# An antibody at the helical face of a RidA protein

A glutamate stands out on this RidA family protein from Actinomycetes: the starting antibody Fv meets its charge, its carbon chain and its backbone with different side chains. Every structure and outcome here is a computed prediction, with no affinity measurement behind it.

Target: MNRFINREGSDLARYGLSGGAVAGGLVFAAATARDPDTMVRDVAAVSISDETRICLERLEATLKREGCSFADVVKINCYLSEDSYRSEFWRTYDEIFVTSGDPAVRITQIVGIACECRVELDAIAVVPATV

Starting Fv: VH: QVQLQESGPGLVKPSETLSLTCTVSGFLSALSTLSWIRQPPGKGLEWIGYIYQSGFTRFHSPLKSRVTISVDTSKNQFSLKLSSVTAADTAVYYCAKSGFKYTSSGYYSRAFDYWGQGTLVTVSS VL: DIQMTQSPSSLSASVGDRVTITCRASENIYRQLAWYQQKQGKAPKLLLYAADNLEDGVPSRFSGSGSGTDYTLTISSLQPEDFATYFCQHGYDDSFTFGQGTKLEIK

The two are predicted to dock like this:
């Protein structure tokens, strides 16, 4: 049975969105640094590193509800609004997300991003097997 | 919620390696860093370096050549090694967790919200 | 590196006084500033984060303000248990720098 997940304190459903979903043994998660009250980039997202950390924290929060960590992510798509952000984004991402194990399949694209955000992520994780 | 406990020898001979372990109980987010911070007697606080659970480290520049920080994620244990110690390395050594904190205004801070009790390490012959 | 300068280095005040301690960063730290209290023989305790947000369990007589490079910690009515050393700390870049500390003595 499919389940849908929203970040605590957010009602994305009123905008026709879910922050995450669980189906077929997979967790689907998306993360932005958008403030749900103002619908623009969170004021805490000052640097690209700050925005990246906010996105990763929100991604982790969704994964954690399903017993997943970043180590369970097999695919991640990274979206940046300008290529000049790439080095700072990759550095911050690599410091936090990349574990000593096999890295997730990652692609980074330069695209327009809504709500004045500069960084956006979506990911697919595998729900850990239970015995 | 989170508790930190430093352990290791309190006395180290000059030129040897200072070695400490920090054991963390409770949940530790992948966005949290574990830092080592020291305080020489009667002096201020000096940040030594941090580690993410990913194994990524950063060090205070003047200490970088002598410092190793590592993590054993299966045991939630973090270690500090400081090589070639002198009397100047005598201090109380803390481990501290920094975390991600939101505010109602949307700002956040990488602040040290949980600290161990500290352990005094004396460098003496 | 971003340097943090605290002022004053020490001060004496009476119970009930309003006390202000300042911290200046060498460049903009975007309110990513924390304040700590350290009593003798104890680990530092987080008081405020993000310049003006009170940590859980900290009395409301503690408050913070500031932006850019200039920040203040205020104790609105000093209590006997507030005698301690106070540190500011920035977390903006990839180094964590503390101010040199302010020793507060109760008259």
């Amino acid at each position: 049975m499919n389940r849908f997940i929203n970040r605590e304190g957010s009602d994305l459903a009123r905008y026709g969105l879910s922050g995450g979903a669980v189906a077929g043994g997979l967790v689907f998660a998306a993360a932005t640094a958008r403030d749900p009250d103002t619908m623009v980039r969170d004021v805490a997202a000052v640097s690209i590193s700050d925005e990246t950390r906010i996105c990763l924290e929100r991604l982790e929060a969704t994964l954690k509800r399903e017993g997943c960590s970043f180590a369970d992510v097999v695919k991640i798509n990274c979206y940046l609004s300008e290529d000049s952000y790439r080095s700072e984004f990759w550095r911050t991402y690599d410091e936090i997300f990349v574990t000593s194990g096999d890295p997730a399949v990652r692609i980074t694209q330069i695209v327009g991003i809504a709500c004045e955000c500069r960084v956006e992520l979506d990911a697919i994780a595998v729900v850990p097997a239970t015995v | 919620q989170v508790q930190l406990q430093e352990s290791g020898p309190g006395l180290v001979k000059p030129s040897e390696t200072l070695s400490l372990t920090c054991t963390v109980s409770g949940f530790l987010s992948a966005l949290s860093t574990l830092s080592w911070i020291r305080q020489p007697p009667g002096k201020g606080l000096e940040w030594i370096g941090y580690i993410y659970q990913s194994g990524f480290t950063r060090f205070h520049s003047p200490l970088k050549s002598r410092v190793t920080i590592s993590v054993d994620t299966s045991k939630n244990q973090f270690s500090l090694k400081l090589s070639s110690v002198t009397a100047a390395d005598t201090a109380v050594y803390y481990c501290a967790k920094s975390g991600f904190k939101y505010t109602s205004s949307g700002y956040y801070s990488r602040a040290f919200d949980y600290w161990g009790q500290g352990t005094l390490v004396t460098v003496s012959s | 590196d971003i340097q943090m300068t605290q002022s004053p280095s020490s001060l004496s005040a009476s119970v009930g006084d309003r006390v202000t301690i300042t911290c200046r960063a060498s460049e903009n730290i975007y309110r990513q500033l924390a304040w700590y209290q350290q009593k003798q023989g104890k680990a530092p305790k987080l008081l405020l984060y993000a310049a003006d947000n009170l940590e859980d369990g900290v009395p409301s007589r503690f408050s913070g303000s500031g932006s850019g490079t200039d920040y203040t910690l205020t104790i609105s009515s000093l209590q006997p248990e507030d005698f301690a050393t106070y540190f500011c700390q920035h977390g903006y870049d990839d180094s964590f720098t503390f101010g040199q500390g302010t020793k507060l003595e109760i008259k």

Numbering runs sequentially along each chain. Binder residues are labelled heavy or light, and the glutamate is target Glu95. Each mutant is built on, and compared with, the baseline, the best design so far.

## Target Glu95 and the CDR-H3 loop

Heavy Phe56Leu replaces a CDR-H2 ring that lies against target Glu95. The result is a large predicted loss, with no reliable placement on the target. Leucine is hydrophobic too, so the ring's broad, flat face may be what matters.

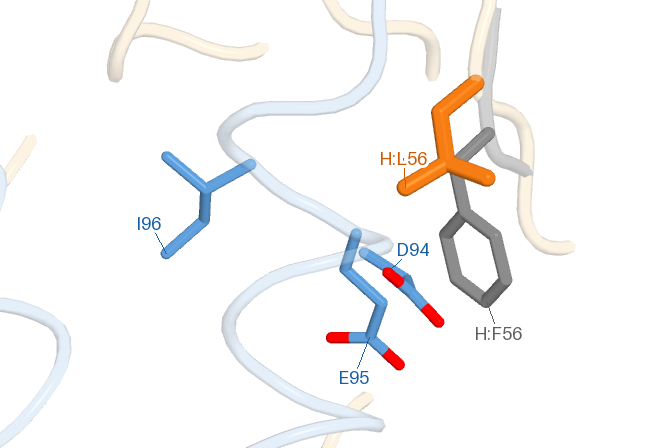
Heavy Phe56Leu beside target Asp94, Glu95 and Ile96, with the old side chain gray, the new one orange and target residues blue. Here and below, any dashes link polar atoms that lie close in one sampled model; a bond that most other predictions lack is treated as absent in the text.

Heavy Ser105Gln lengthens a CDR-H3 residue that grazes target Val43. This mutant is predicted to bind better and becomes the baseline. The glutamine finds no lasting partner, and heavy Tyr102 leaves target Ile54. Heavy Arg110 is no longer close to target Arg53, which may ease repulsion, but the contacts offer no clear explanation.

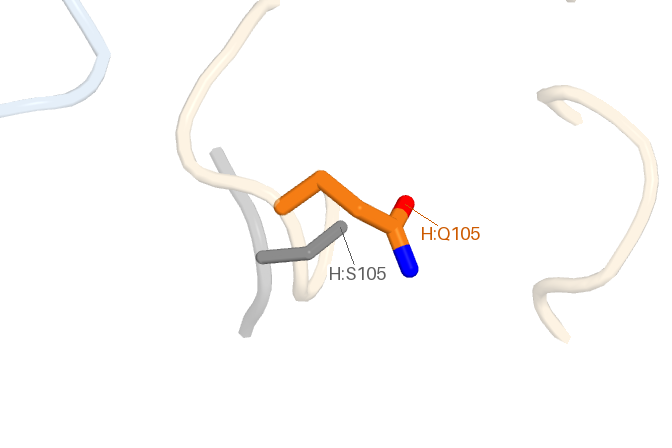
Heavy Ser105Gln, with the old binder laid onto the new pose and no target residue near enough to draw.

Heavy Phe56Pro + Tyr102Leu + Tyr108Asp removes the ring against target Glu95 and tyrosines that brush target Ala44 and Asp50, respectively. The predicted loss is large, and the pose becomes uncertain. Losing heavy Phe56 could suffice, as the leucine mutant suggests, though the edits cannot be separated.

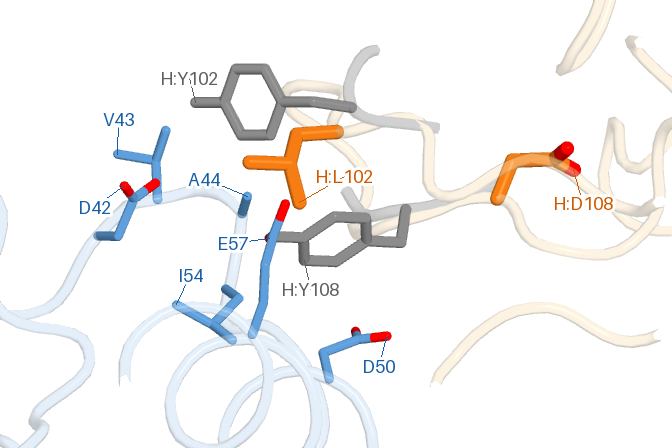
Heavy Tyr102Leu and Tyr108Asp near target Asp42, Ala44, Asp50 and Ile54.

## Beside target Phe70 and Ile96

Heavy Ala30Tyr enlarges a CDR-H1 residue that touches target Phe70 and hydrogen-bonds through its backbone to target Glu60. Predicted binding is far worse. No trustworthy pose emerges to show why; perhaps the ring needs an adjustment that this baseline does not readily make.

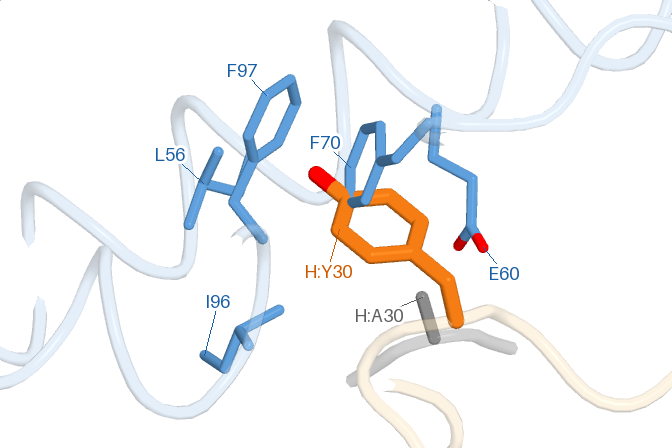
Heavy Ala30Tyr laid onto the earlier pose, near target Glu60, Phe70 and Ile96.

Heavy Tyr52Phe takes the hydroxyl off a ring resting against target Glu95 and Ile96. This small edit brings a large predicted loss and an unresolved binding mode. The hydroxyl may support the loop or a polar interaction, although the baseline's contacts do not reveal its role.

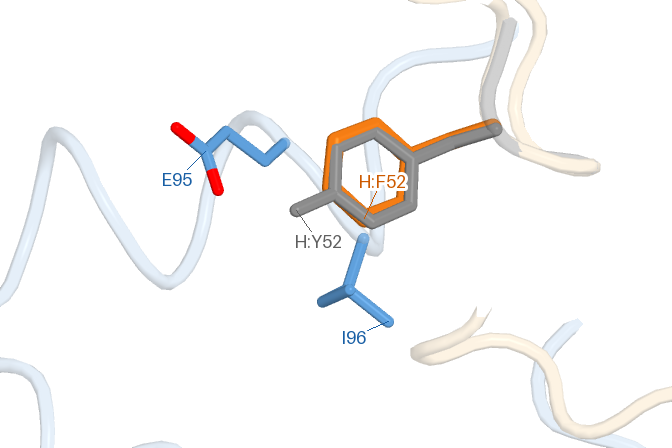
Heavy Tyr52Phe beside target Glu95 and Ile96.

Heavy Ala30His again replaces the alanine by target Glu60 and Phe70. It is predicted to bind far worse, with no dependable pose. Neither ring suits this baseline as a lone edit, which may reflect its particular loop arrangement.

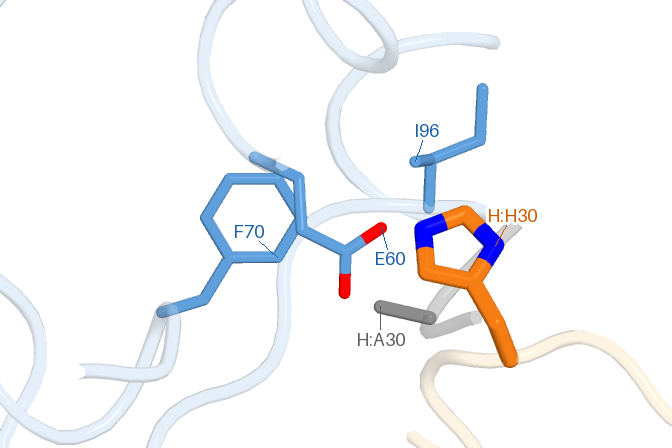
Heavy Ala30His near target Glu60, Phe70 and Ile96.

## Around target Ala44 and Glu95

The next mutant is heavy Arg58Ala + heavy Gly106Ser + light Asp94Asn. The arginine forms a salt bridge with target Glu95, the glycine skims target Val43, Ala44 and Val46, and the aspartate puts a like charge near Glu95. Predicted binding is about the same, so the baseline stays.

The salt bridge disappears, the serine settles against target Val43 and Ala44, and the neutral asparagine only grazes Glu95. Heavy Phe100 and Tyr102 pick up target Glu57 and Ile54, respectively, while heavy Arg110 again approaches target Arg53. Better packing and less repulsion at Glu95 may offset the missing bridge.

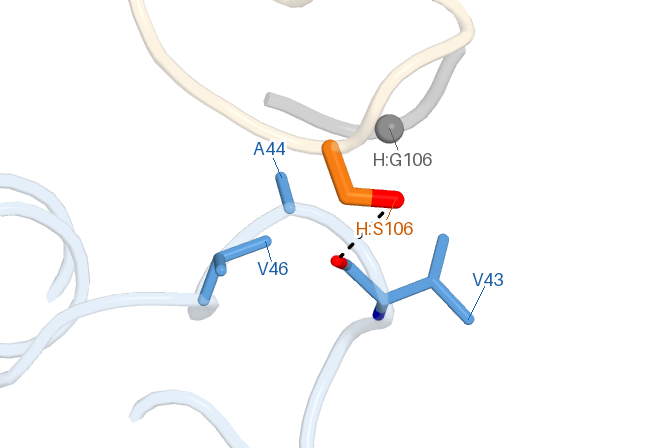
Heavy Gly106Ser beside target Val43, Ala44 and Val46.

Heavy Tyr108Gly deletes a side chain that only brushes target Asp50. There is no appreciable predicted change, and the edit is not kept. Glycine makes no steady contact, suggesting that the ring contributes little here.

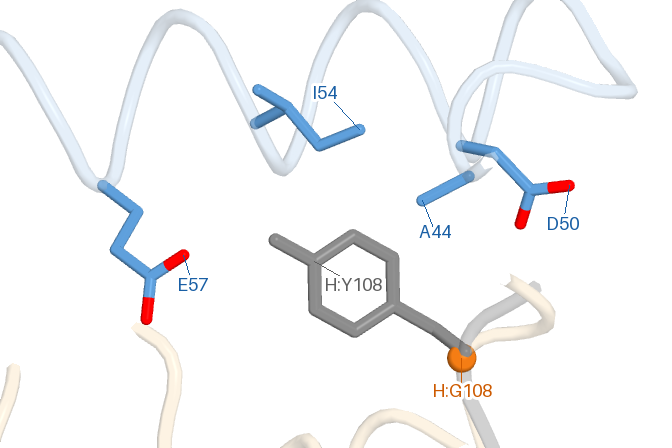
Heavy Tyr108Gly near target Ala44, Asp50, Ile54 and Glu57.

Heavy Ser54Asp alters the CDR-H2 serine that hydrogen-bonds to the backbone of target Glu95. A large predicted loss follows, leaving no credible pose. Aspartate cannot ordinarily donate a hydrogen bond, and it would bring negative charge to an acidic patch.

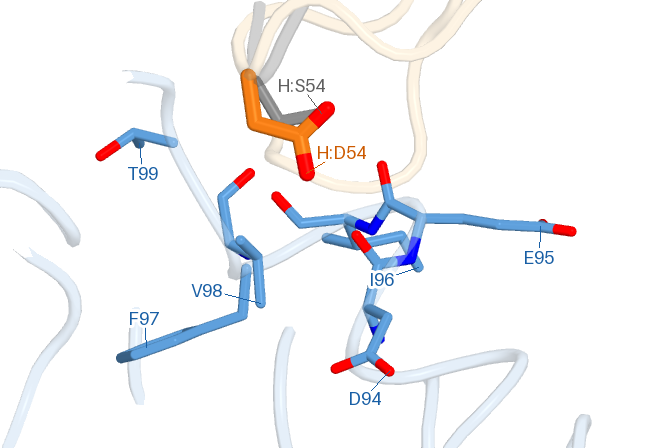
Heavy Ser54Asp laid onto the earlier pose, along target Asp94 to Thr99.

Heavy Ser54Phe replaces that same partner of the Glu95 backbone with an uncharged ring. It too is predicted to bind far worse and cannot be placed reliably. Both substitutions add size and remove the hydroxyl, so a small hydrogen-bond donor is probably what fits.

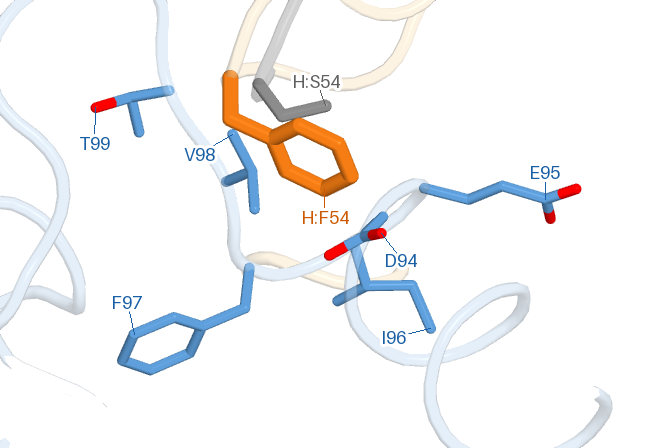
Heavy Ser54Phe laid onto the earlier pose, along target Asp94 to Thr99.

## The helix from target Arg53 to Lys64

Heavy Phe27Leu changes the CDR-H1 ring lying along target Lys64. The model gives a large predicted loss and no settled pose. Phenylalanine may cover the lysine's carbon chain, or shape its own loop, better than leucine can.

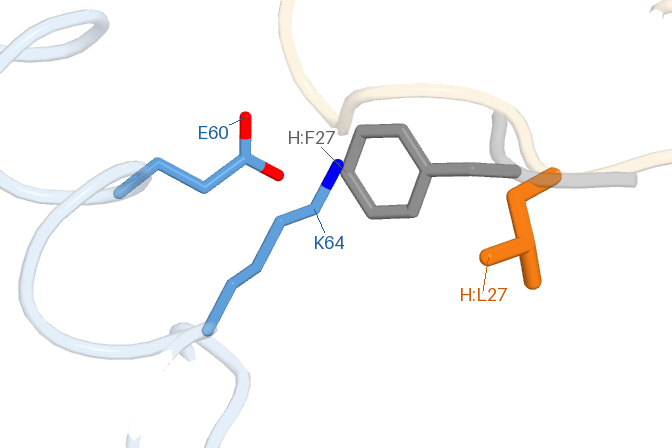
Heavy Phe27Leu beside target Glu60 and Lys64.

Heavy Tyr102Arg puts a positive charge where the tyrosine has only slight contact with target Ala44. A predicted gain makes this the baseline, with heavy Gln105 retained. The arginine forms salt bridges with target Asp42 and Glu57, which probably outweigh its closeness to positive target Arg58.

The neighbors shift as well. Heavy Tyr52 hydrogen-bonds to target Arg53, heavy Tyr107 contacts Arg53 and makes a backbone hydrogen bond to target Asp50, and light Asp94 is no longer near target Glu95.

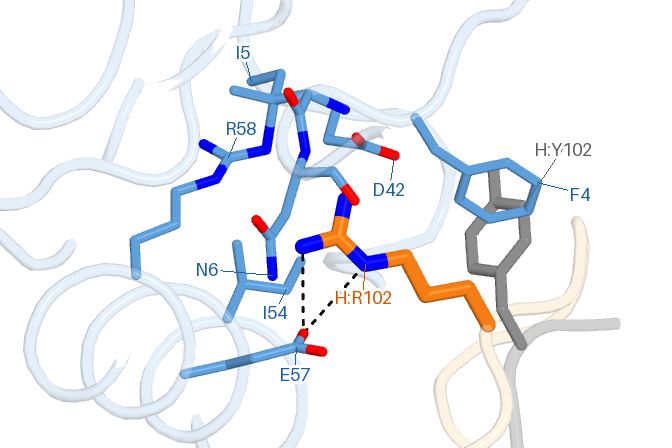
Heavy Tyr102Arg among target Asp42, Ile54, Glu57 and Arg58.

Heavy Phe100Lys charges a CDR-H3 position whose ring rests against target Arg53 and Glu57. The mutant is predicted to bind far worse, and its placement is uncertain. Although lysine could pair with Glu57, it would give up aromatic packing and might repel Arg53.

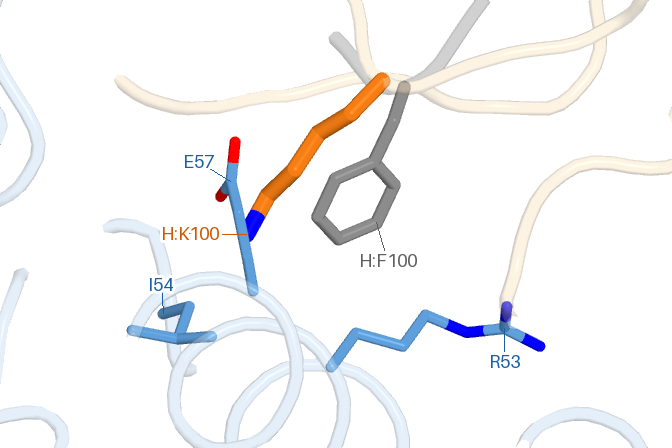
Heavy Phe100Lys laid onto the earlier pose, near target Arg53, Ile54 and Glu57.

## Across the heavy-chain loops

Heavy Phe27Tyr + Ser29Met + Gly106Val changes a ring against target Glu60 and Lys64, a serine hydrogen-bonded to Glu60, and a glycine skimming target Ala44, Val46 and Asp50. Together they give a large predicted loss with no convincing pose. Methionine lacks serine's hydroxyl and branched valine could strain the loop, but no edit can be singled out.

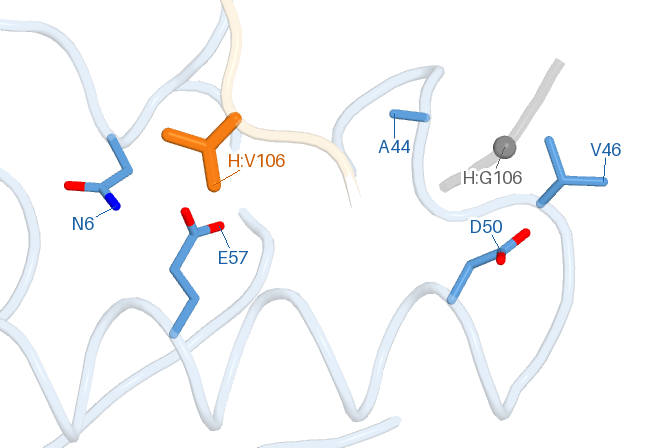
Heavy Gly106Val laid onto the earlier pose, near target Ala44, Val46 and Asp50.

Heavy Ala30Tyr + Gln53Leu + Tyr108Leu replaces the alanine by target Glu60 and Phe70, along with residues that have no persistent target contact. This mutant is predicted to bind better and becomes the baseline. Heavy Tyr30 keeps the backbone bond to Glu60 and lies against target Ser69 and Phe70. Heavy Leu108 meets target Ala44, while heavy Leu53 still has no steady partner. Heavy Tyr52 loses its hydrogen bond to target Arg53, and heavy Arg102 its bridge to target Glu57.

Added packing may explain the gain, but no edit earns the credit alone. Ala30Tyr by itself gives a large predicted loss on an earlier baseline, so its effect apparently depends on the accompanying edits or on heavy Arg102.

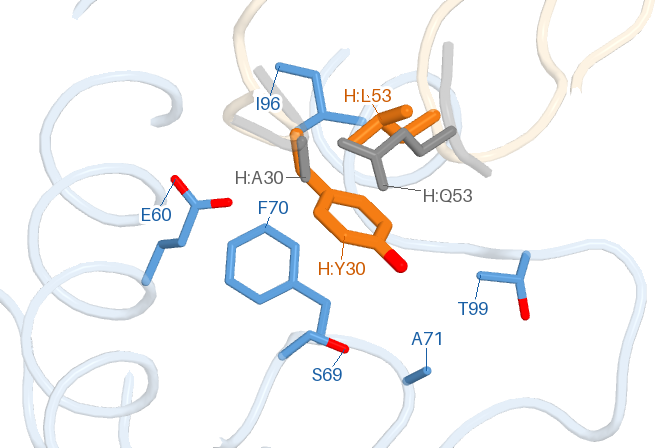
Heavy Ala30Tyr and Gln53Leu near target Glu60, Ser69, Phe70 and Ile96.

## What the target asks of a binder

The best design carries heavy Ala30Tyr + Gln53Leu + Tyr102Arg + Ser105Gln + Tyr108Leu. It has a confidently modelled interface and is predicted to bind far better than the start.

Final Fv: VH: QVQLQESGPGLVKPSETLSLTCTVSGFLSYLSTLSWIRQPPGKGLEWIGYIYLSGFTRFHSPLKSRVTISVDTSKNQFSLKLSSVTAADTAVYYCAKSGFKRTSQGYLSRAFDYWGQGTLVTVSS VL: DIQMTQSPSSLSASVGDRVTITCRASENIYRQLAWYQQKQGKAPKLLLYAADNLEDGVPSRFSGSGSGTDYTLTISSLQPEDFATYFCQHGYDDSFTFGQGTKLEIK

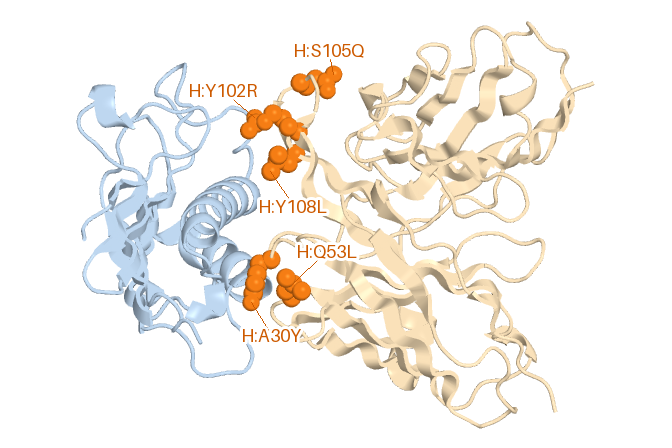
The final complex, with the target pale blue, the binder pale orange and side chains that differ from the start as orange spheres.

Around target Glu95 and Ile96, the predictions favor tyrosine at heavy 52, a small hydroxyl at heavy 54 and an aromatic ring at heavy 56. Heavy Arg58 supplies a salt bridge, though it can be spared in one combination.

Along the helix, they favor phenylalanine at heavy 27 against target Lys64 and at heavy 100 against target Arg53. Heavy Ser29 and the backbone of heavy 30 hold target Glu60. Heavy Leu31, never edited, nestles among target Arg53, Leu56, Glu57 and Ile96. Toward the target's loop, the favored residues are arginine at heavy 102, facing Asp42, and glutamine at heavy 105. Heavy 108 is more permissive and accepts leucine beside target Ala44.

The predictions argue against leucine at heavy 27 or 56, phenylalanine at heavy 52, bulk or negative charge at heavy 54, and lysine at heavy 100. They favor a ring at heavy 30 only as tyrosine in the final combination.